# Varying a minibinder against Cu-Zn superoxide dismutase

The target is superoxide dismutase [Cu-Zn] from Magnoliopsida.

Target sequence: MASPTLKAVAIISGDPNVKGSLLFIQYPNGATHVKGKIAGLSPGLHGFHVHAFGDTTNGCMSTGPHYNPWKKDHGAPTDEERHAGDLGNIYAGHDGVAEVSLKNSQIPLSGPNSIVGRAVVVHADPDDLGRGGHELSKATGNAGGRVGCGVIGLQSSV

Starting binder sequence: DNLSDKELEKKLIEYASLLENNSVKEFSKMIDAKDMRIIIKIFTKFGDDPKYSKEMKLLRDFFQ

Co-folded model of the target and the binder:
Amino acid sequence: MASPTLKAVAIISGDPNVKGSLLFIQYPNGATHVKGKIAGLSPGLHGFHVHAFGDTTNGCMSTGPHYNPWKKDHGAPTDEERHAGDLGNIYAGHDGVAEVSLKNSQIPLSGPNSIVGRAVVVHADPDDLGRGGHELSKATGNAGGRVGCGVIGLQSSV
Amino acid sequence: DNLSDKELEKKLIEYASLLENNSVKEFSKMIDAKDMRIIIKIFTKFGDDPKYSKEMKLLRDFFQ
């Protein structure tokens, strides 16, 4: 029998104009599809990561570092050397809206490495995928400040 | 990294061709720090340009 599909959600807020919502759907093969919209972003690429703590008591700063259970350096989603939370970039067009649709197998919704209860964060600047040659490239992708974030919580089945 | 608009256009076409002809994982191994800086500039210049919508979609999909 196929395993049940799990779903999670995050409501994104932060900077005054940044708002959005994301749906996380885990498939039986272990991949999690992240889809939704985030508005109020400057046009261009924005680093997009799962952070360790679903703690928004100090806005997005209290969410901590990238989710990194395997203690690796920052990288692209397709790299072997990457944080589990390294989801690359989302792109906001001229209207400031990013349409999010990505899949990743290191962000499960159940088990010991579950991202439920952690946070998703959108950054001010592009994530250089660990390739930018900057002192922060292998740590954060030099993606800058945290302009929006949300706690990842399980979605009601009803 | 003072590429002209024409040189950026050429790089965009080259990266899009690499993405069409290689897996995302293979493409990711081909790009270095200079390529990343160029790609970021490409998004700034051509991100919403309808002339390059196909090429820019390939690059956006790589990042998503």

Every structure and outcome here is a computed prediction, with no binding measured.

## Round 1: p.Arg60Lys

What happens when p.Arg60Lys exchanges one positive side chain for another in binder helix 4? The mutation is predicted to be tolerated. Lysine rests against target Tyr91 as arginine does, which suggests that either long side chain can cover the ring. The starting design remains the reference, the best so far.

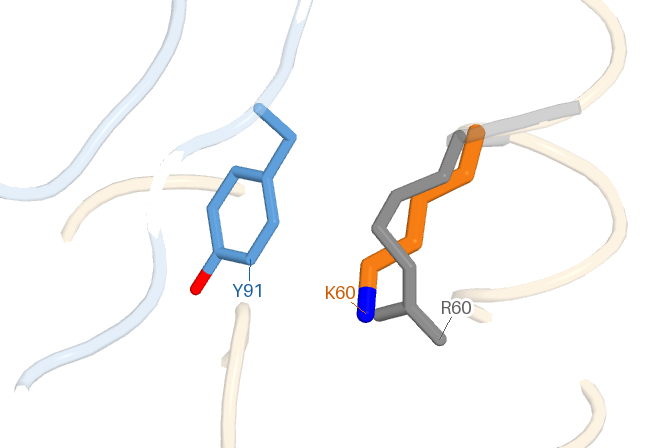
Binder mutation p.Arg60Lys, with the old side chain in gray, the new one in orange and target Tyr91 in blue. In every panel, a dashed line is a polar contact in that particular model; the text counts only contacts that most of the models share.

## Round 2: p.Phe62Tyr

Does the hydroxyl that p.Phe62Tyr adds to helix 4 matter? This variant is predicted to bind better and becomes the reference. Either ring lies against target Leu129, but the backbone of neighboring binder Phe63 gains a hydrogen bond to target Asn89. Meanwhile, binder Ser28 stops hydrogen bonding to target Arg131, and binder Met36 leaves target Asp128. Firmer attachment to the strand carrying Asn89 may outweigh those losses.

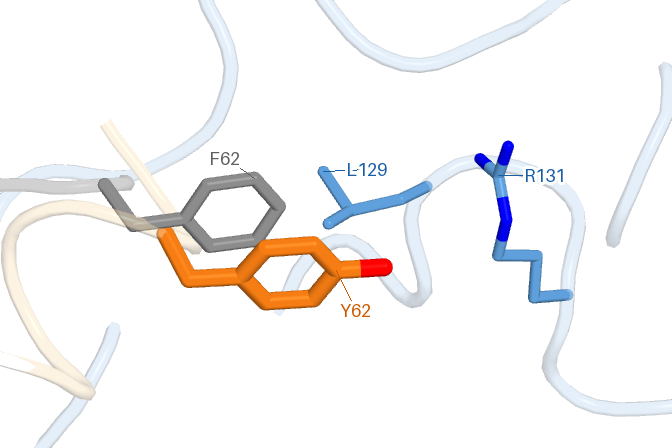
Binder mutation p.Phe62Tyr with target Leu129 and Arg131.

## Round 3: p.Ala33Ser and p.Gly47Lys

How does the binder fare with both p.Ala33Ser in helix 3 and p.Gly47Lys in the following loop? It is predicted to bind worse, so neither is kept. Serine preserves alanine's contact with target Gly132. Lysine reaches target Pro43, but the hydrogen bond from glycine's backbone to target Tyr91 disappears. Binder Phe43 also parts from Tyr91, and binder Asp48 from target Gly93. A disturbed loop is plausible, although this round cannot separate the two mutations.

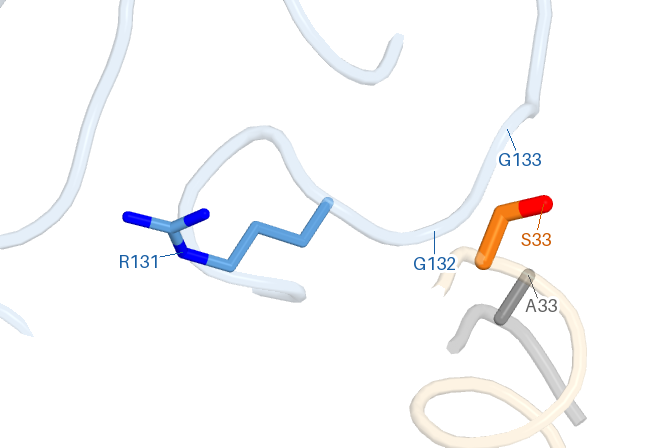
Binder mutation p.Ala33Ser with target Arg131, Gly132 and Gly133.

## Round 4: p.Leu59Phe

What does an aromatic ring do in helix 4 when introduced by p.Leu59Phe? Predicted binding is about the same, and the reference stands. Neither leucine nor phenylalanine makes lasting contact with the target, so the added surface presumably has nothing to engage.

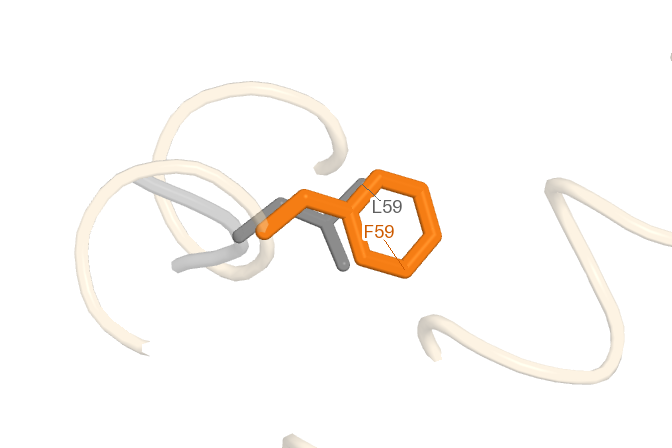
Binder mutation p.Leu59Phe, with no target residue near enough to draw.

## Round 5: p.Phe63Lys

Can a charged chain replace a ring at the end of helix 4, as in p.Phe63Lys? The mutation is predicted to be damaging and is dropped. Binder Phe63 nestles against target Leu45, Asn89 and Leu129 while its backbone hydrogen bonds to Asn89. The lysine variant cannot be placed reliably, so its contacts are unknown. A charge probably suits the two nonpolar leucines poorly.

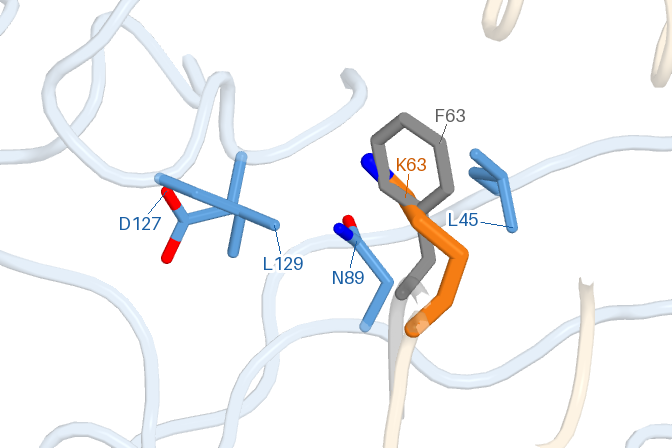
Binder mutation p.Phe63Lys with target Leu45, Asn89, Asp127 and Leu129.

## Round 6: p.Phe43Trp

What follows when p.Phe43Trp enlarges a ring in helix 3? The design is predicted to bind far worse, and phenylalanine stays. In the reference, binder Phe43 sits against target Leu45 and Tyr91. With tryptophan, no dependable bound arrangement emerges, perhaps because this nonpolar site has little room beyond a plain phenyl ring.

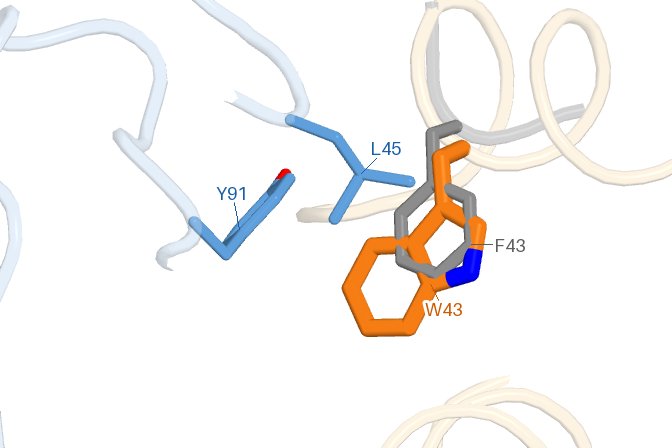
Binder mutation p.Phe43Trp with target Leu45 and Tyr91.

## Round 7: p.Asp48Lys

How does the loop after helix 3 take the charge reversal p.Asp48Lys? Worse binding is predicted, leaving the reference unchanged. Binder Asp48 hydrogen bonds to target Tyr91 and His94, including the His94 backbone, and lies against target Gly93. The lysine variant's position on the target is uncertain. Aspartate's short side chain accepts hydrogen bonds, whereas lysine's long one donates them, so it probably cannot sustain this network.

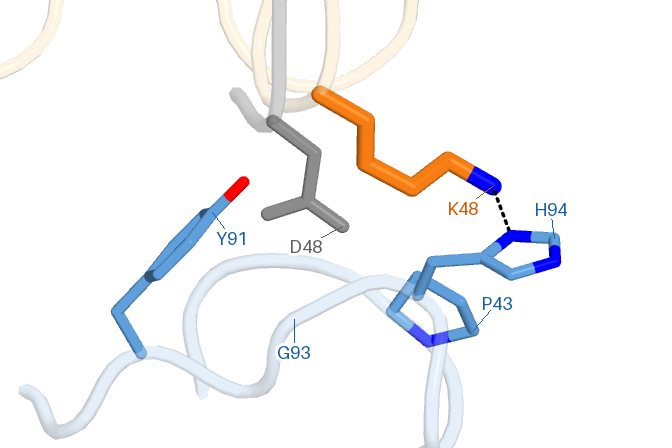
Binder mutation p.Asp48Lys with target Pro43, Tyr91, Gly93 and His94.

## Round 8: p.Phe63Met

What if p.Phe63Met puts a flexible, uncharged chain at the end of helix 4? The variant is predicted to bind far better and becomes the reference. Methionine keeps the contacts with target Leu45 and Leu129 and the backbone hydrogen bonds to target Asn89, but lacks the ring's packing against Asn89. Binder Met36 regains target Asp128, while binder Tyr62 loses Leu129.

Lysine is flexible too, so flexibility alone is an unlikely explanation. The site seems to favor a nonpolar chain that can mold itself to the leucines.

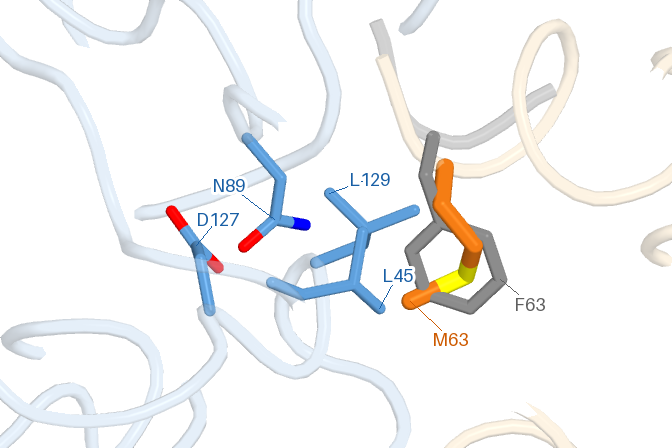
Binder mutation p.Phe63Met with target Leu45, Asn89, Asp127 and Leu129.

## Round 9: p.Asp32Ser

Is anything changed when p.Asp32Ser removes a negative charge from the loop before helix 3? The mutation is predicted to be tolerated, without gain, and is not adopted. Aspartate and serine both merely graze target Arg131, suggesting that no important charge pairing is at stake.

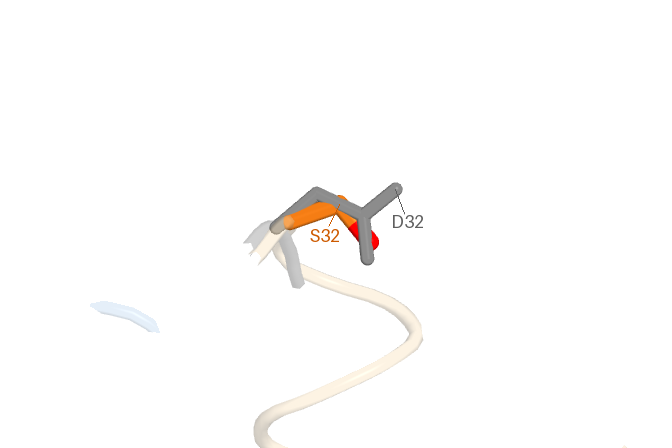
Binder mutation p.Asp32Ser, with no target residue close enough to show.

## Round 10: p.Ile40Met

Does methionine suit helix 3 in p.Ile40Met? The exchange is predicted to be highly damaging, so the reference keeps isoleucine. Both side chains meet target Pro126 and Asp128, so the contacts do not explain the result. The stiffer, branched isoleucine may simply fit this target loop more closely.

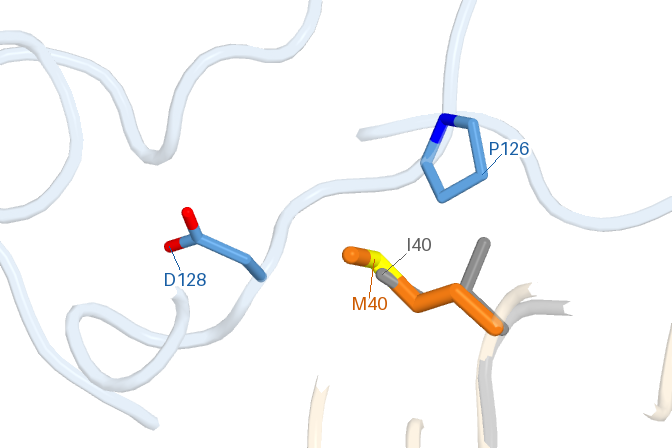
Binder mutation p.Ile40Met with target Pro126 and Asp128.

## Round 11: p.Ala33Gly

What comes of trimming a methyl group from helix 3 with p.Ala33Gly? The binder is predicted to bind worse, and alanine is retained. Alanine presses against target Gly132, whereas glycine only brushes target Arg131, Gly132 and Gly133. The methyl probably fills a small gap, and glycine may also loosen the helix.

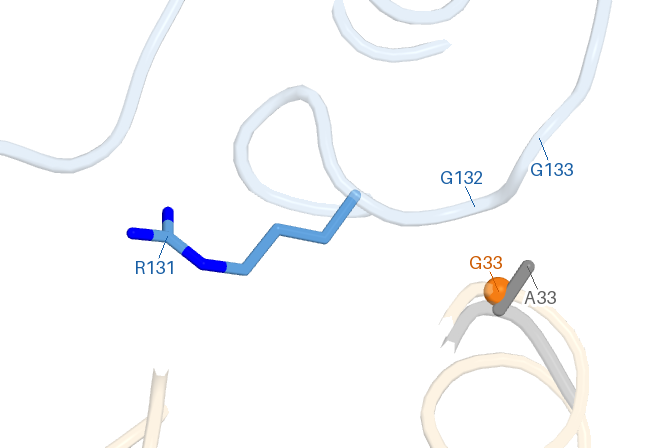
Binder mutation p.Ala33Gly with target Arg131, Gly132 and Gly133.

## Round 12: p.Asp32Thr

Would a branched polar residue, through p.Asp32Thr, make a difference in the loop before helix 3? The effect is predicted to be neutral, and the reference holds. Threonine, like aspartate, only skims target Arg131, again implying that this position adds little direct contact.

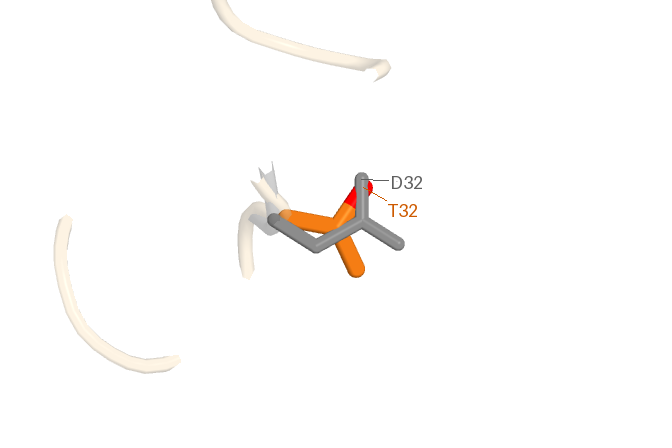
Binder mutation p.Asp32Thr, with no target residue within drawing distance.

## Round 13: p.Met36Tyr

How does helix 3 respond when p.Met36Tyr supplies a ring able to hydrogen bond? Far worse binding is predicted, and the mutation is set aside. Binder Met36 spreads across target Asp128, Arg131 and Gly132. Tyrosine contacts only Arg131, to which it also hydrogen bonds. That bond apparently cannot make up for methionine's broader fit along the loop.

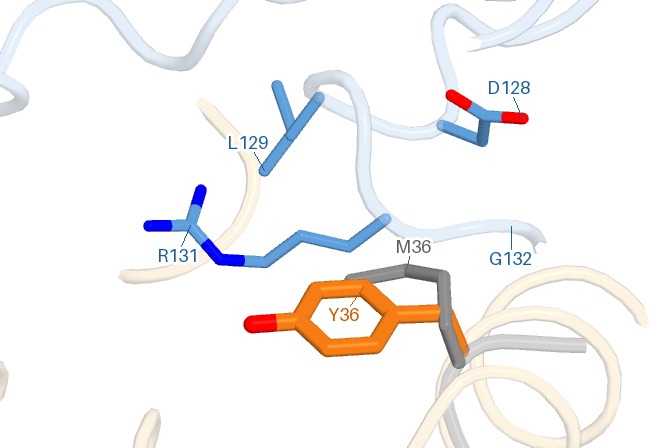
Binder mutation p.Met36Tyr with target Asp128, Leu129, Arg131 and Gly132.

## Round 14: p.Arg60Lys

Does p.Arg60Lys behave differently now that binder helix 4 carries Tyr62 and Met63? It is again predicted to be tolerated, and arginine stays. Either residue leans on target Tyr91. Binder Asp48 now also settles against that ring, with no evident benefit.

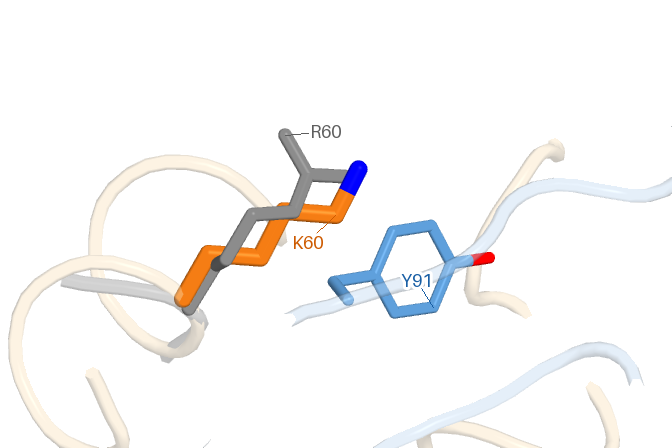
Binder mutation p.Arg60Lys with target Tyr91.

## Round 15: p.Asp32Leu and p.Thr44Pro

What results from pairing p.Asp32Leu, before helix 3, with p.Thr44Pro, late in that helix? Together they are predicted to be advantageous, and both enter the reference. Leucine gives up aspartate's faint touch on target Arg131 and finds no stable partner. Proline lightly meets target Pro43 and Gly44, where threonine has no persistent contact. The backbone of binder Gly47 loses its hydrogen bond to target Tyr91.

These contacts do not account for the gain. A shift in the binder's local shape is possible, but neither mutation can be credited alone.

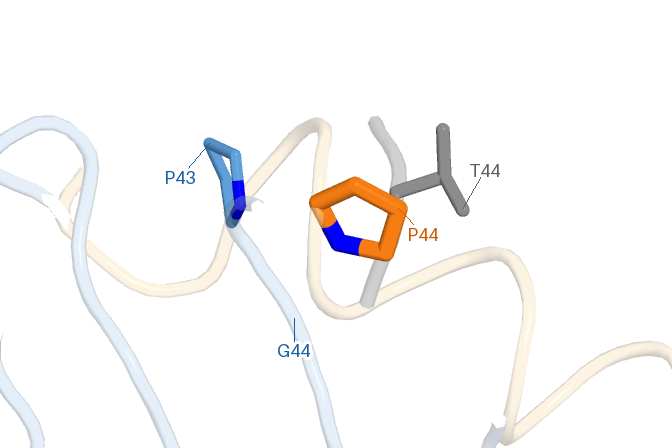
Binder mutation p.Thr44Pro with target Pro43 and Gly44.

## Round 16: p.Phe43Tyr

What does the hydroxyl of p.Phe43Tyr do in helix 3? The variant is predicted to bind far worse and is not carried forward. The ring still meets target Leu45 and Tyr91, and binder Gly47 recovers its backbone hydrogen bond to Tyr91, but binder Ala33 loses target Gly132. As with tryptophan, a larger and more polar ring may fit poorly, here perhaps displacing the helix.

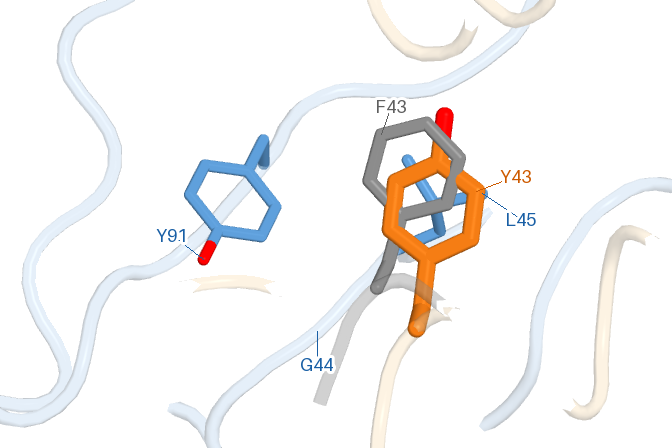
Binder mutation p.Phe43Tyr with target Gly44, Leu45 and Tyr91.

## The resulting design

The best design of the series comes from round 15 and carries p.Asp32Leu, p.Thr44Pro, p.Phe62Tyr and p.Phe63Met. It is predicted to bind far better than the start, with a confidently modelled interface.

Final binder sequence: DNLSDKELEKKLIEYASLLENNSVKEFSKMILAKDMRIIIKIFPKFGDDPKYSKEMKLLRDYMQ

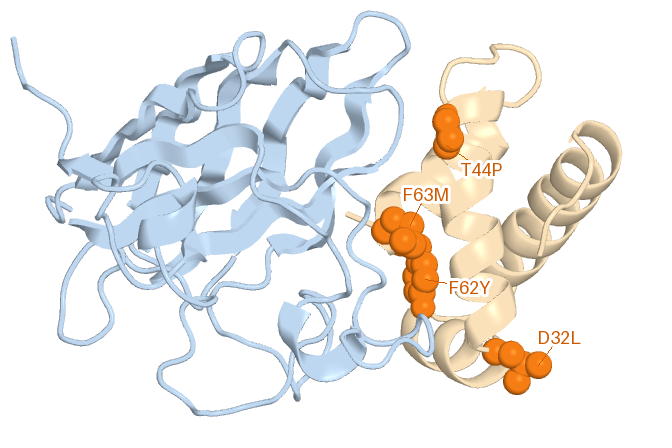
The final complex, with the target in pale blue, the binder in pale orange and side chains that differ from the start as orange spheres.

## What does this target want from a binder?

Around target Leu45, Tyr91 and Leu129, the predictions favor well-fitted nonpolar side chains. At binder position 43, that means phenylalanine rather than tyrosine or tryptophan. At 63, where the backbone hydrogen bonds to target Asn89, they prefer methionine to phenylalanine and disfavor lysine. They also favor binder Asp48 as the polar partner of target Tyr91 and His94, while either arginine or lysine serves at binder position 60.

Along the target loop from Pro126 to Gly132, the predictions favor binder Ala33, Met36 and Ile40: small, flexible and branched, respectively. Binder Arg37, never varied, adds a hydrogen bond to the Gly132 backbone. Glycine at 33, tyrosine at 36 and methionine at 40 are all predicted to be damaging.

At the binder's margins, Tyr62 and the combination of Leu32 with Pro44 are favored despite little direct contact in the final complex. At its central positions, the predictions advise against enlarging the ring at 43, placing lysine at 48 or 63, or trading broad packing at 36 for a hydrogen bond.